# Reading side-chain swaps in a minibinder for a TIGR00725 family protein

The target, a TIGR00725 family protein: MGFSEVPLMRKQIAVIGGGVCSPEVAAQAEAIGLALAKRGVVVVCGGLGGVMEAVSRGAKHAGGMVVGILPEATFAGGNPWLDVVIPTGLGHARNVLVVASGCSVIALPGEHGTAAEIHLARVLGRPVVALGAWRDIPGVYYVEDAPSAVEVSCRLCGWED

The starting binder, a 63-residue miniprotein: NNYENKTLEELAKELLELMYIDDPDEKASDKDFEFILEFAKQIGPEKMKEVIKDLEEIAEKSQ

Co-folded model of the target and the binder:
């Protein structure tokens, strides 16, 4: 028995985007989830379908940890890839918890709900990295592919890989 | 009547309404409002106004 190890500090990144998405966006989200998991980053999302499900699936494919922060007070609607399910009962207001839980936020295409999460993240001091949309929002770090989204989001958190 | 400053309660209501803009048939509960009001108290009225302004601009441009 050697000296006690320092407890592993979990790295967390929030991934946001539409609850319905194209196959192309889903493939990008899945690639992001896989790459985050390979870096030991916990994926946090809203726990539902579309981007949220695709990123969860990608993370689980790499053996990662996925946290879903659900709008309902029950587990209903949670995608099948979540490891930790948090049924908040807060509806859309739970999106504050989603973005606050990430050191940084990766944003994929979505609707006004995703736009709200981007601006909430920014006022909370969470950098936002966007892929496939949101280029015109001031202060967003726009990237061209999934590997770059993961690299930039981790670098903005001071994590080396 | 042109009021320059809104209360935190008014700002919380506006933010919550903007969060539901894509789902007009859904209603926020009183508990959801209390949560957003508490968030508004923590970040302050200036940051709340910033988020609301940015979201209104996005909603206008997307239409």
């Amino acid at each position: 028995m050697g000296f006690s190890e320092v407890p592993l500090m979990r790295k967390q990144i929030a991934v946001i985007g539409g609850g319905v998405c194209s196959p192309e966006v889903a493939a990008q989200a899945e690639a992001i989830g896989l790459a985050l998991a390979k870096r030991g980053v916990v994926v946090v999302c809203g726990g539902l379908g579309g981007v949220m499900e695709a990123v969860s699936r990608g993370a689980k494919h790499a053996g990662g940890m996925v946290v879903g922060i659900l709008p309902e007070a029950t587990f209903a609607g949670g995608n099948p890839w979540l490891d930790v399910v948090i049924p908040t009962g807060l509806g859309h207001a739970r999106n504050v918890l989603v973005v606050a839980s990430g050191c940084s936020v990766i944003a994929l295409p979505g609707e006004h709900g995703t736009a709200a999460e981007i601006h909430l993240a920014r006022v909370l001091g969470r950098p936002v990295v966007a892929l496939g949309a949101w280029r015109d929002i001031p202060g967003v770090y726009y990237v061209e592919d999934a590997p770059s989204a993961v690299e930039v989001s981790c670098r903005l958190c001071g994590w080396e890989d | 009547n042109n009021y320059e400053n809104k209360t935190l309660e008014e700002l919380a209501k506006e933010l919550l309404e903007l969060m539901y803009i894509d789902d007009p048939d859904e209603k926020a509960s009183d508990k959801d409002f209390e949560f957003i009001l508490e968030f508004a108290k923590q970040i302050g009225p200036e940051k709340m106004k910033e988020v609301i302004k940015d979201l209104e601009e996005i909603a206008e441009k997307s239409q």

The site spans two helical stretches of the target, H92 to L97 and H112 to L124, plus loop residues G89 to G91 and E111. Three binder helices and a loop face it. Below, residues numbered above 63 always belong to the target, and the rest to the binder.

All structures, and all verdicts on binding, are computed rather than measured. Each candidate makes one swap in the baseline, the best design so far.

## D54A

Problem: Consider D54A. In helix 3, D54 rests against target H119 and hydrogen-bonds to it. Does the swap raise, lower or preserve predicted binding?

Solution: It raises it, and this candidate becomes the baseline. Alanine still touches H119 without the hydrogen bond, while L55 loses contact with H119 and I58 with I137. A small, helix-friendly residue may suit this spot better than a partly buried charge.

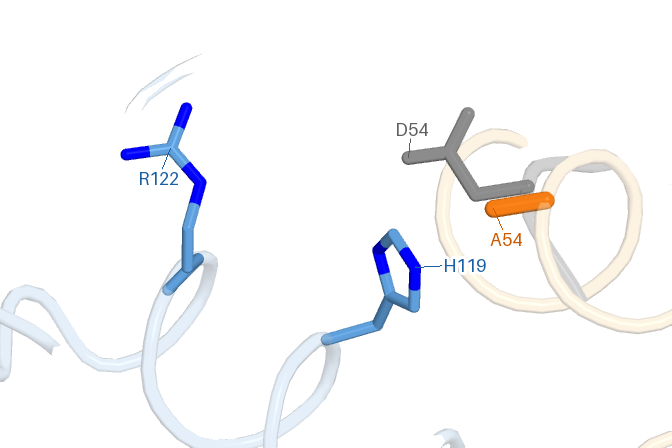
D54A beside target H119 and R122, with the old side chain gray, the new one orange and target residues blue. Throughout, dashed lines are the polar contacts of just the one model drawn; only those that persist from model to model count as bonds in the text.

## M19N

Problem: M19, in helix 1, lies against target H92 and A93. How would you rate M19N?

Solution: Very harmful, the prediction says. The complex cannot be modelled with confidence, so its contacts are unknown. Short, polar asparagine probably cannot replace methionine's long nonpolar chain.

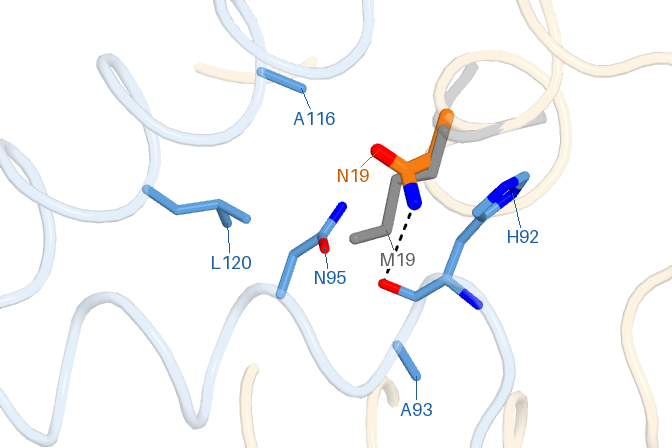
M19N with target H92, A93, N95, A116 and L120.

## F35W

Problem: F35, in helix 2, covers target L90, A93, V96 and L97. Would F35W bind more weakly than the baseline, or more strongly?

Solution: Far more weakly, by prediction. Tryptophan keeps the other contacts but loses V96, suggesting that its larger ring fits this hydrophobic patch poorly.

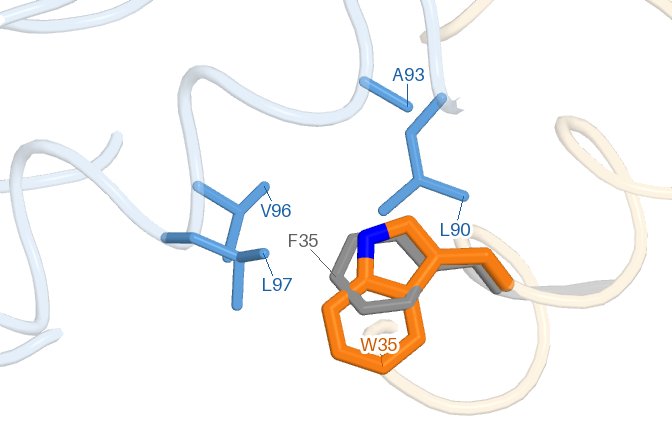
F35W with target L90, A93, V96 and L97.

## A59Q

Problem: A59, in helix 3, only grazes target H112. Would A59Q improve on the baseline?

Solution: No, it is a predicted lateral move. Glutamine also just grazes H112, so its extra length apparently finds no partner.

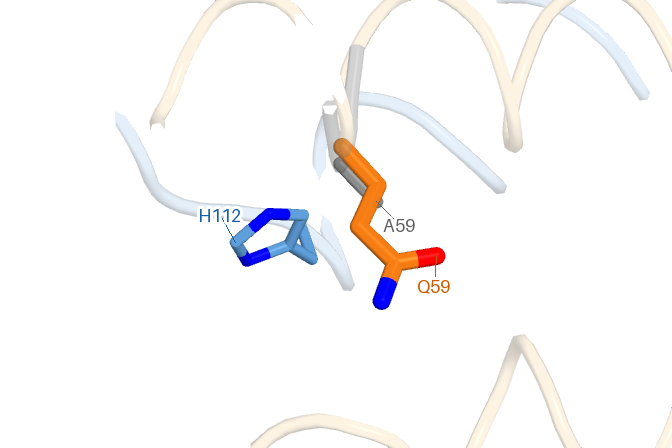
A59Q near target H112.

## I58V

Problem: I58, in helix 3, brushes target H112, A115 and H119. If we dropped I58V from the panel, would we miss a better binder?

Solution: No, predicted binding is about the same. Valine settles against A115, and the missing carbon seems to matter little.

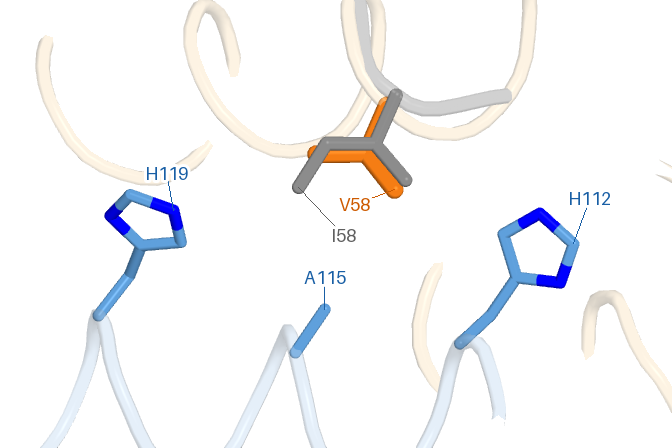
I58V with target H112, A115 and H119.

## L55F

Problem: L55, in helix 3, sits over target A115 and A116. Suppose someone swaps in L55F. Is that an upgrade?

Solution: No, a predicted downgrade. The ring keeps A116 but loses A115, and contacts gained by E50, V51 and S62 do not compensate. Leucine probably matches the surface of these small alanines better.

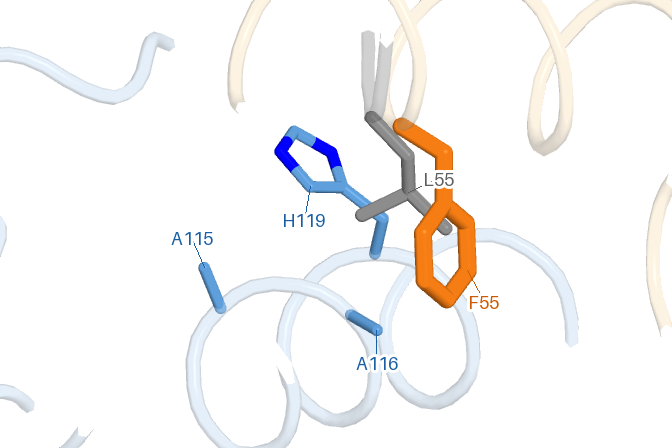
L55F with target A115, A116 and H119.

## M19E

Problem: Consider M19E, which puts a charge where methionine meets target H92 and A93. Does predicted binding rise, fall or hold?

Solution: It falls sharply. Glutamate hydrogen-bonds to target N95 but gives up both original contacts. Together with M19N, this suggests that the position needs nonpolar bulk.

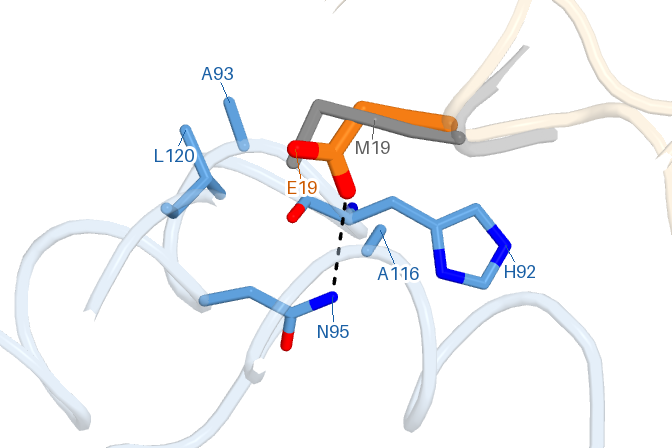
M19E with target H92, A93, N95, A116 and L120.

## L55Y

Problem: How would you rate L55Y, replacing the leucine over target A115 and A116?

Solution: Harmful, according to the prediction. Tyrosine keeps only A116, although M19 gains contact with target L120. Both aromatics lose A115, which points to ring shape more than to the hydroxyl.

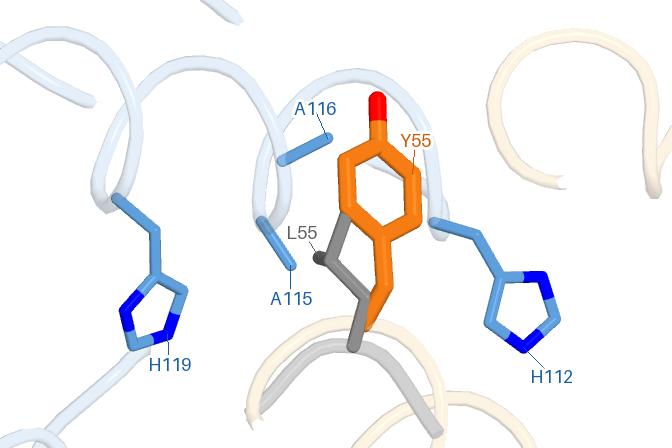
L55Y with target H112, A115, A116 and H119.

## D32E

Problem: D32, in helix 2, touches target L90. Would D32E bind more weakly or more strongly?

Solution: Far more strongly, by prediction, and it joins D54A in the baseline. Glutamate keeps L90, adds G91 and A93, and hydrogen-bonds to the H92 backbone, while M19 loses A93. The charge is unchanged, so the gain likely comes from an extra methylene bringing the carboxylate within reach of the backbone.

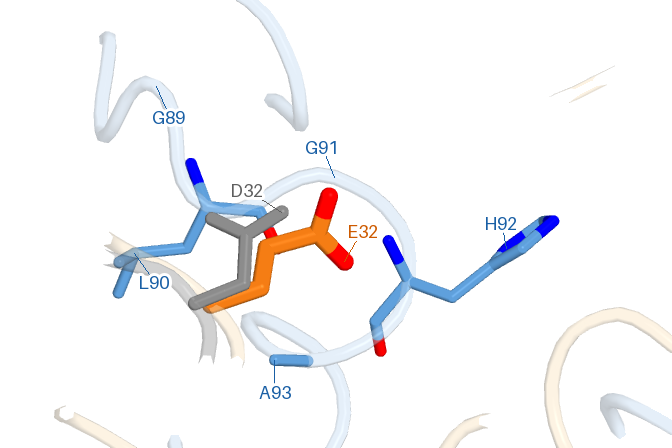
D32E with target G89, L90, G91, H92 and A93.

## I21L

Problem: I21, in the binder's loop, leans on target H112. Would I21L improve on the baseline?

Solution: No, predicted binding stays level. Leucine keeps the contact, and either branching pattern seems to serve.

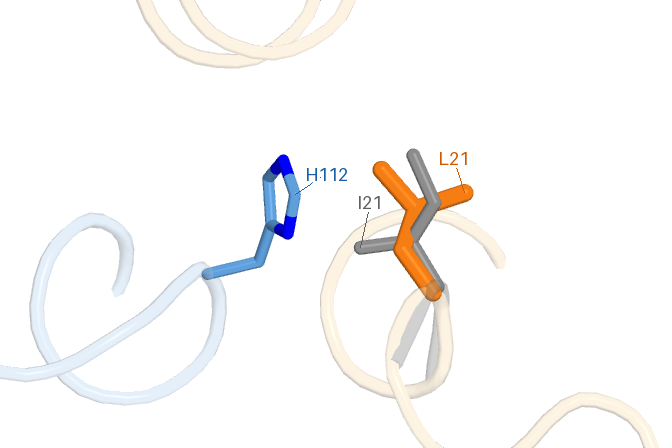
I21L beside target H112.

## L18A

Problem: L18, in helix 1, makes no lasting target contact. Would skipping L18A mean missing a better binder?

Solution: No, predicted binding declines. Alanine makes no lasting contact either, and K31 gains a hydrogen bond to the target's T88 backbone. Neither explains the loss; leucine may support the binder's own fold.

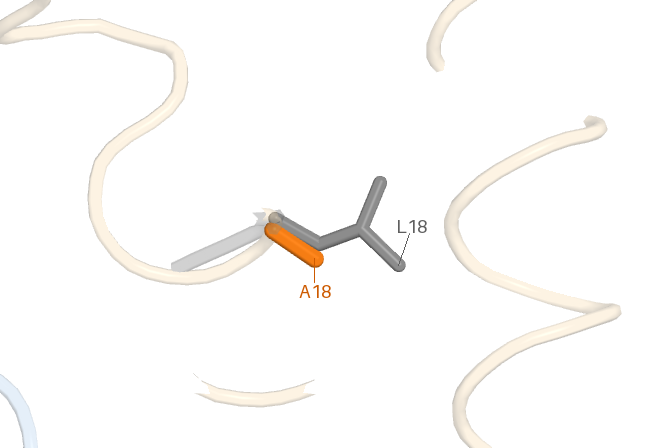
L18A, with no target residue near enough to draw.

## A28P

Problem: Loop residue A28 has no stable contact with the target. Is A28P an upgrade?

Solution: No, the prediction is a wash. Proline also stays clear of the target, and the loop apparently tolerates its rigidity.

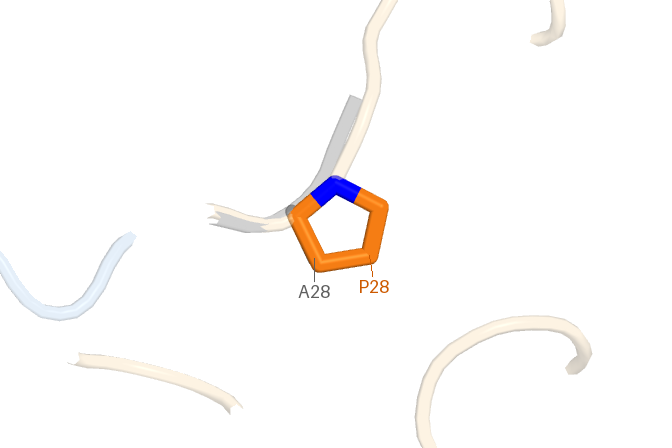
A28P, with no target residue in range.

## I21G

Problem: Consider I21G, which removes the side chain leaning on target H112. Does it raise, lower or preserve predicted binding?

Solution: It lowers it greatly. The contact vanishes, as do neighboring D22's hydrogen bonds to the H112 side chain and backbone. D22 also leaves like-charged E111, but any relief is insufficient. Isoleucine or leucine probably steadies a loop that glycine leaves too flexible.

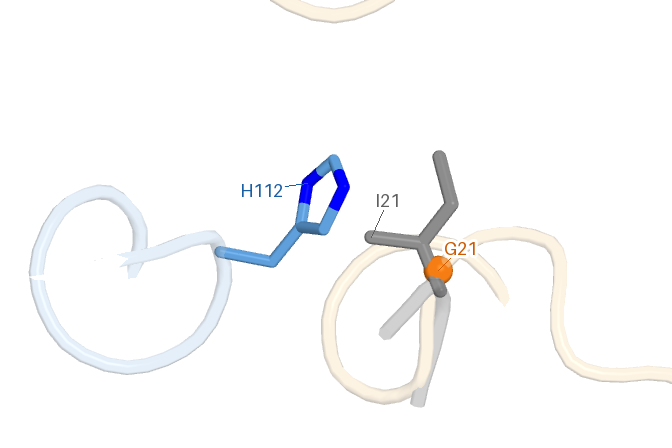
I21G beside target H112.

## F33Y

Problem: F33, in helix 2, has no persistent target contact. How would you rate F33Y?

Solution: Neutral, by prediction. Tyrosine also stays off the interface, where there seems to be room for its hydroxyl.

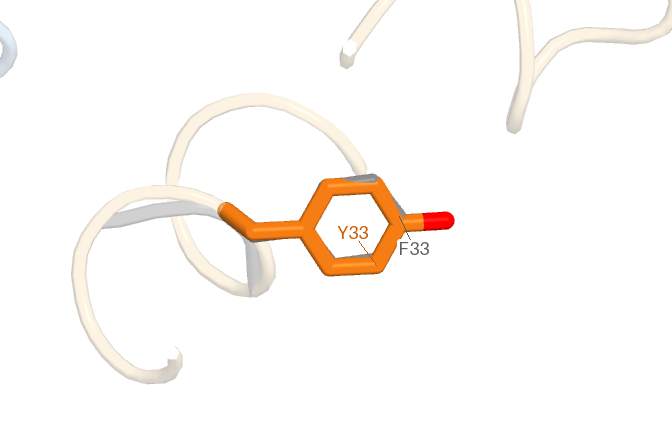
F33Y, with no target residue close enough to show.

## V51L

Problem: V51, in helix 3, nestles against target H119 and V123. Would V51L bind more weakly or more strongly?

Solution: More weakly, the prediction says. Leucine adds L120, I43 reaches V123 and L55 regains H119, but K47 loses its hydrogen bond to the V123 backbone. The added bulk may shift the helix, so more contacts need not mean a better fit.

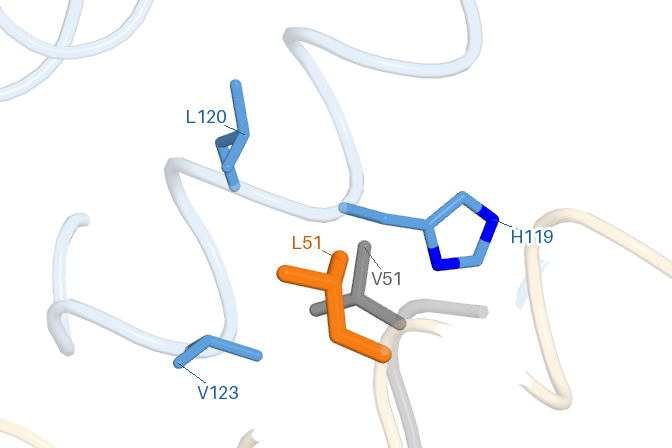
V51L with target H119, L120 and V123.

## A54V

Problem: A54 rests against target H119. Would A54V improve on the baseline?

Solution: No, it is a large predicted setback. Valine still touches H119, so the contacts do not explain it. Alanine outperforms both aspartate and valine, perhaps because space is tight and both are poorer helix formers.

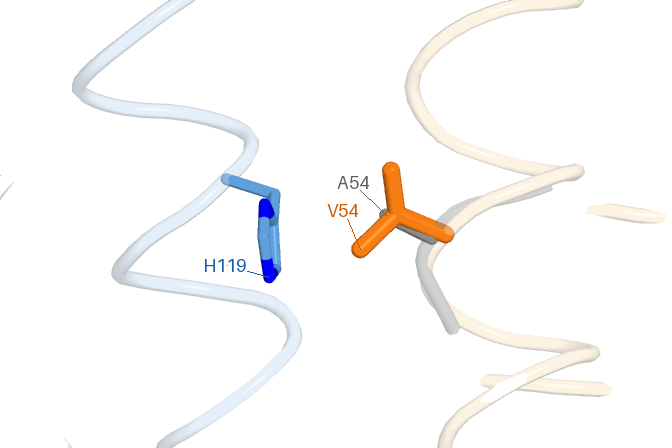
A54V beside target H119.

## Y20W

Problem: Y20, in helix 1, lies against target H92 and hydrogen-bonds to its backbone. Would leaving out Y20W cost us a better binder?

Solution: No, predicted binding drops. Tryptophan touches G91 and H92, and E32 gains a hydrogen bond to the A93 backbone, but tyrosine's hydrogen bond is gone. That bond is plausibly worth more than a larger ring.

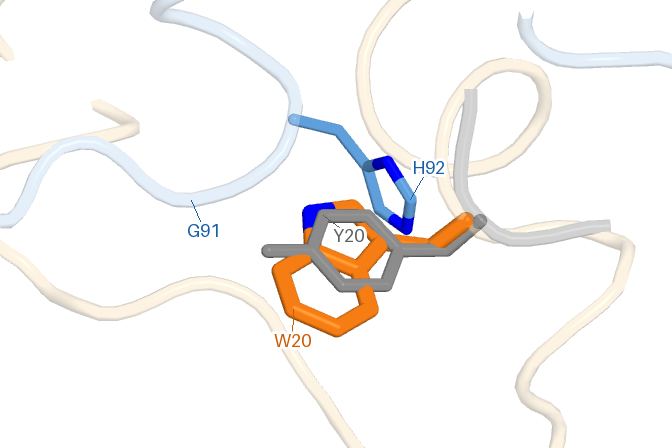
Y20W with target G91 and H92.

## E26K

Problem: Loop residue E26 just skims target H92. Suppose someone reverses its charge with E26K. Is that an upgrade?

Solution: No, predicted binding hardly changes. Lysine makes no lasting target contact, suggesting that charge matters little at this edge.

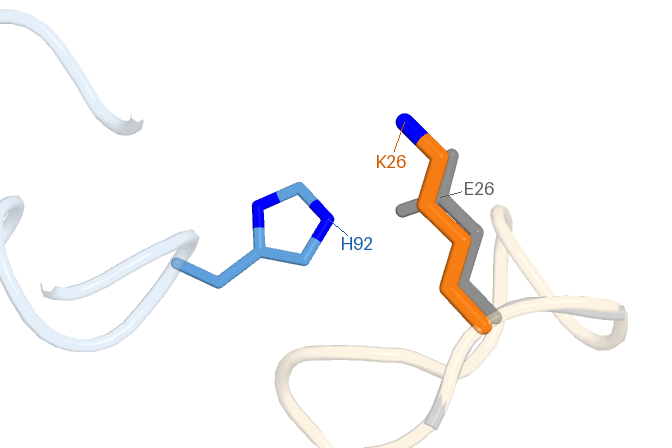
E26K near target H92.

## What this target wants

The best design is D32E/D54A, with a confidently modelled interface and far better predicted binding than the start.

Its sequence: NNYENKTLEELAKELLELMYIDDPDEKASDKEFEFILEFAKQIGPEKMKEVIKALEEIAEKSQ

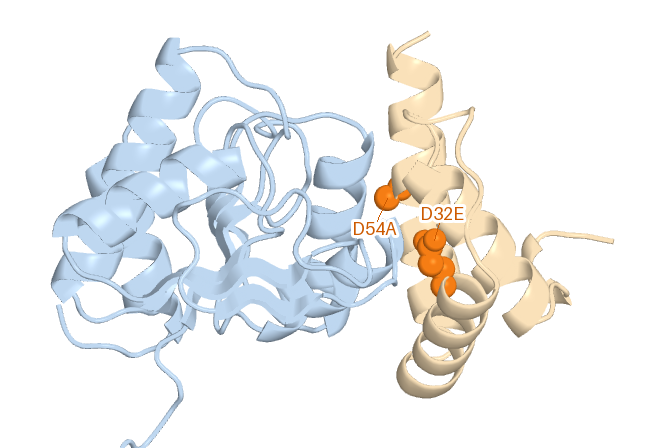
The final complex, with the target pale blue, the binder pale orange and the D32E/D54A side chains as orange spheres.

Around target L90 to L97, the predictions favor nonpolar methionine at binder position 19, phenylalanine at 35, and two residues that hydrogen-bond to the H92 backbone: tyrosine at 20 and glutamate at 32. At target H112, they favor isoleucine or leucine at 21, next to D22 and its hydrogen bonds. Along target A115 to V123, they favor compact aliphatic residues: valine at 51, alanine at 54 and leucine at 55. D23, I36, F39, K47, E50 and S62 also contact the target but, like D22, remain untested.

The predictions argue against asparagine or glutamate at 19, glycine at 21, tryptophan at 20 or 35, aromatics at 55, extra bulk at 51 or 54, and trimming L18 to alanine. Positions 26, 28, 33, 58 and 59 tolerate the swaps tried, with no predicted gain.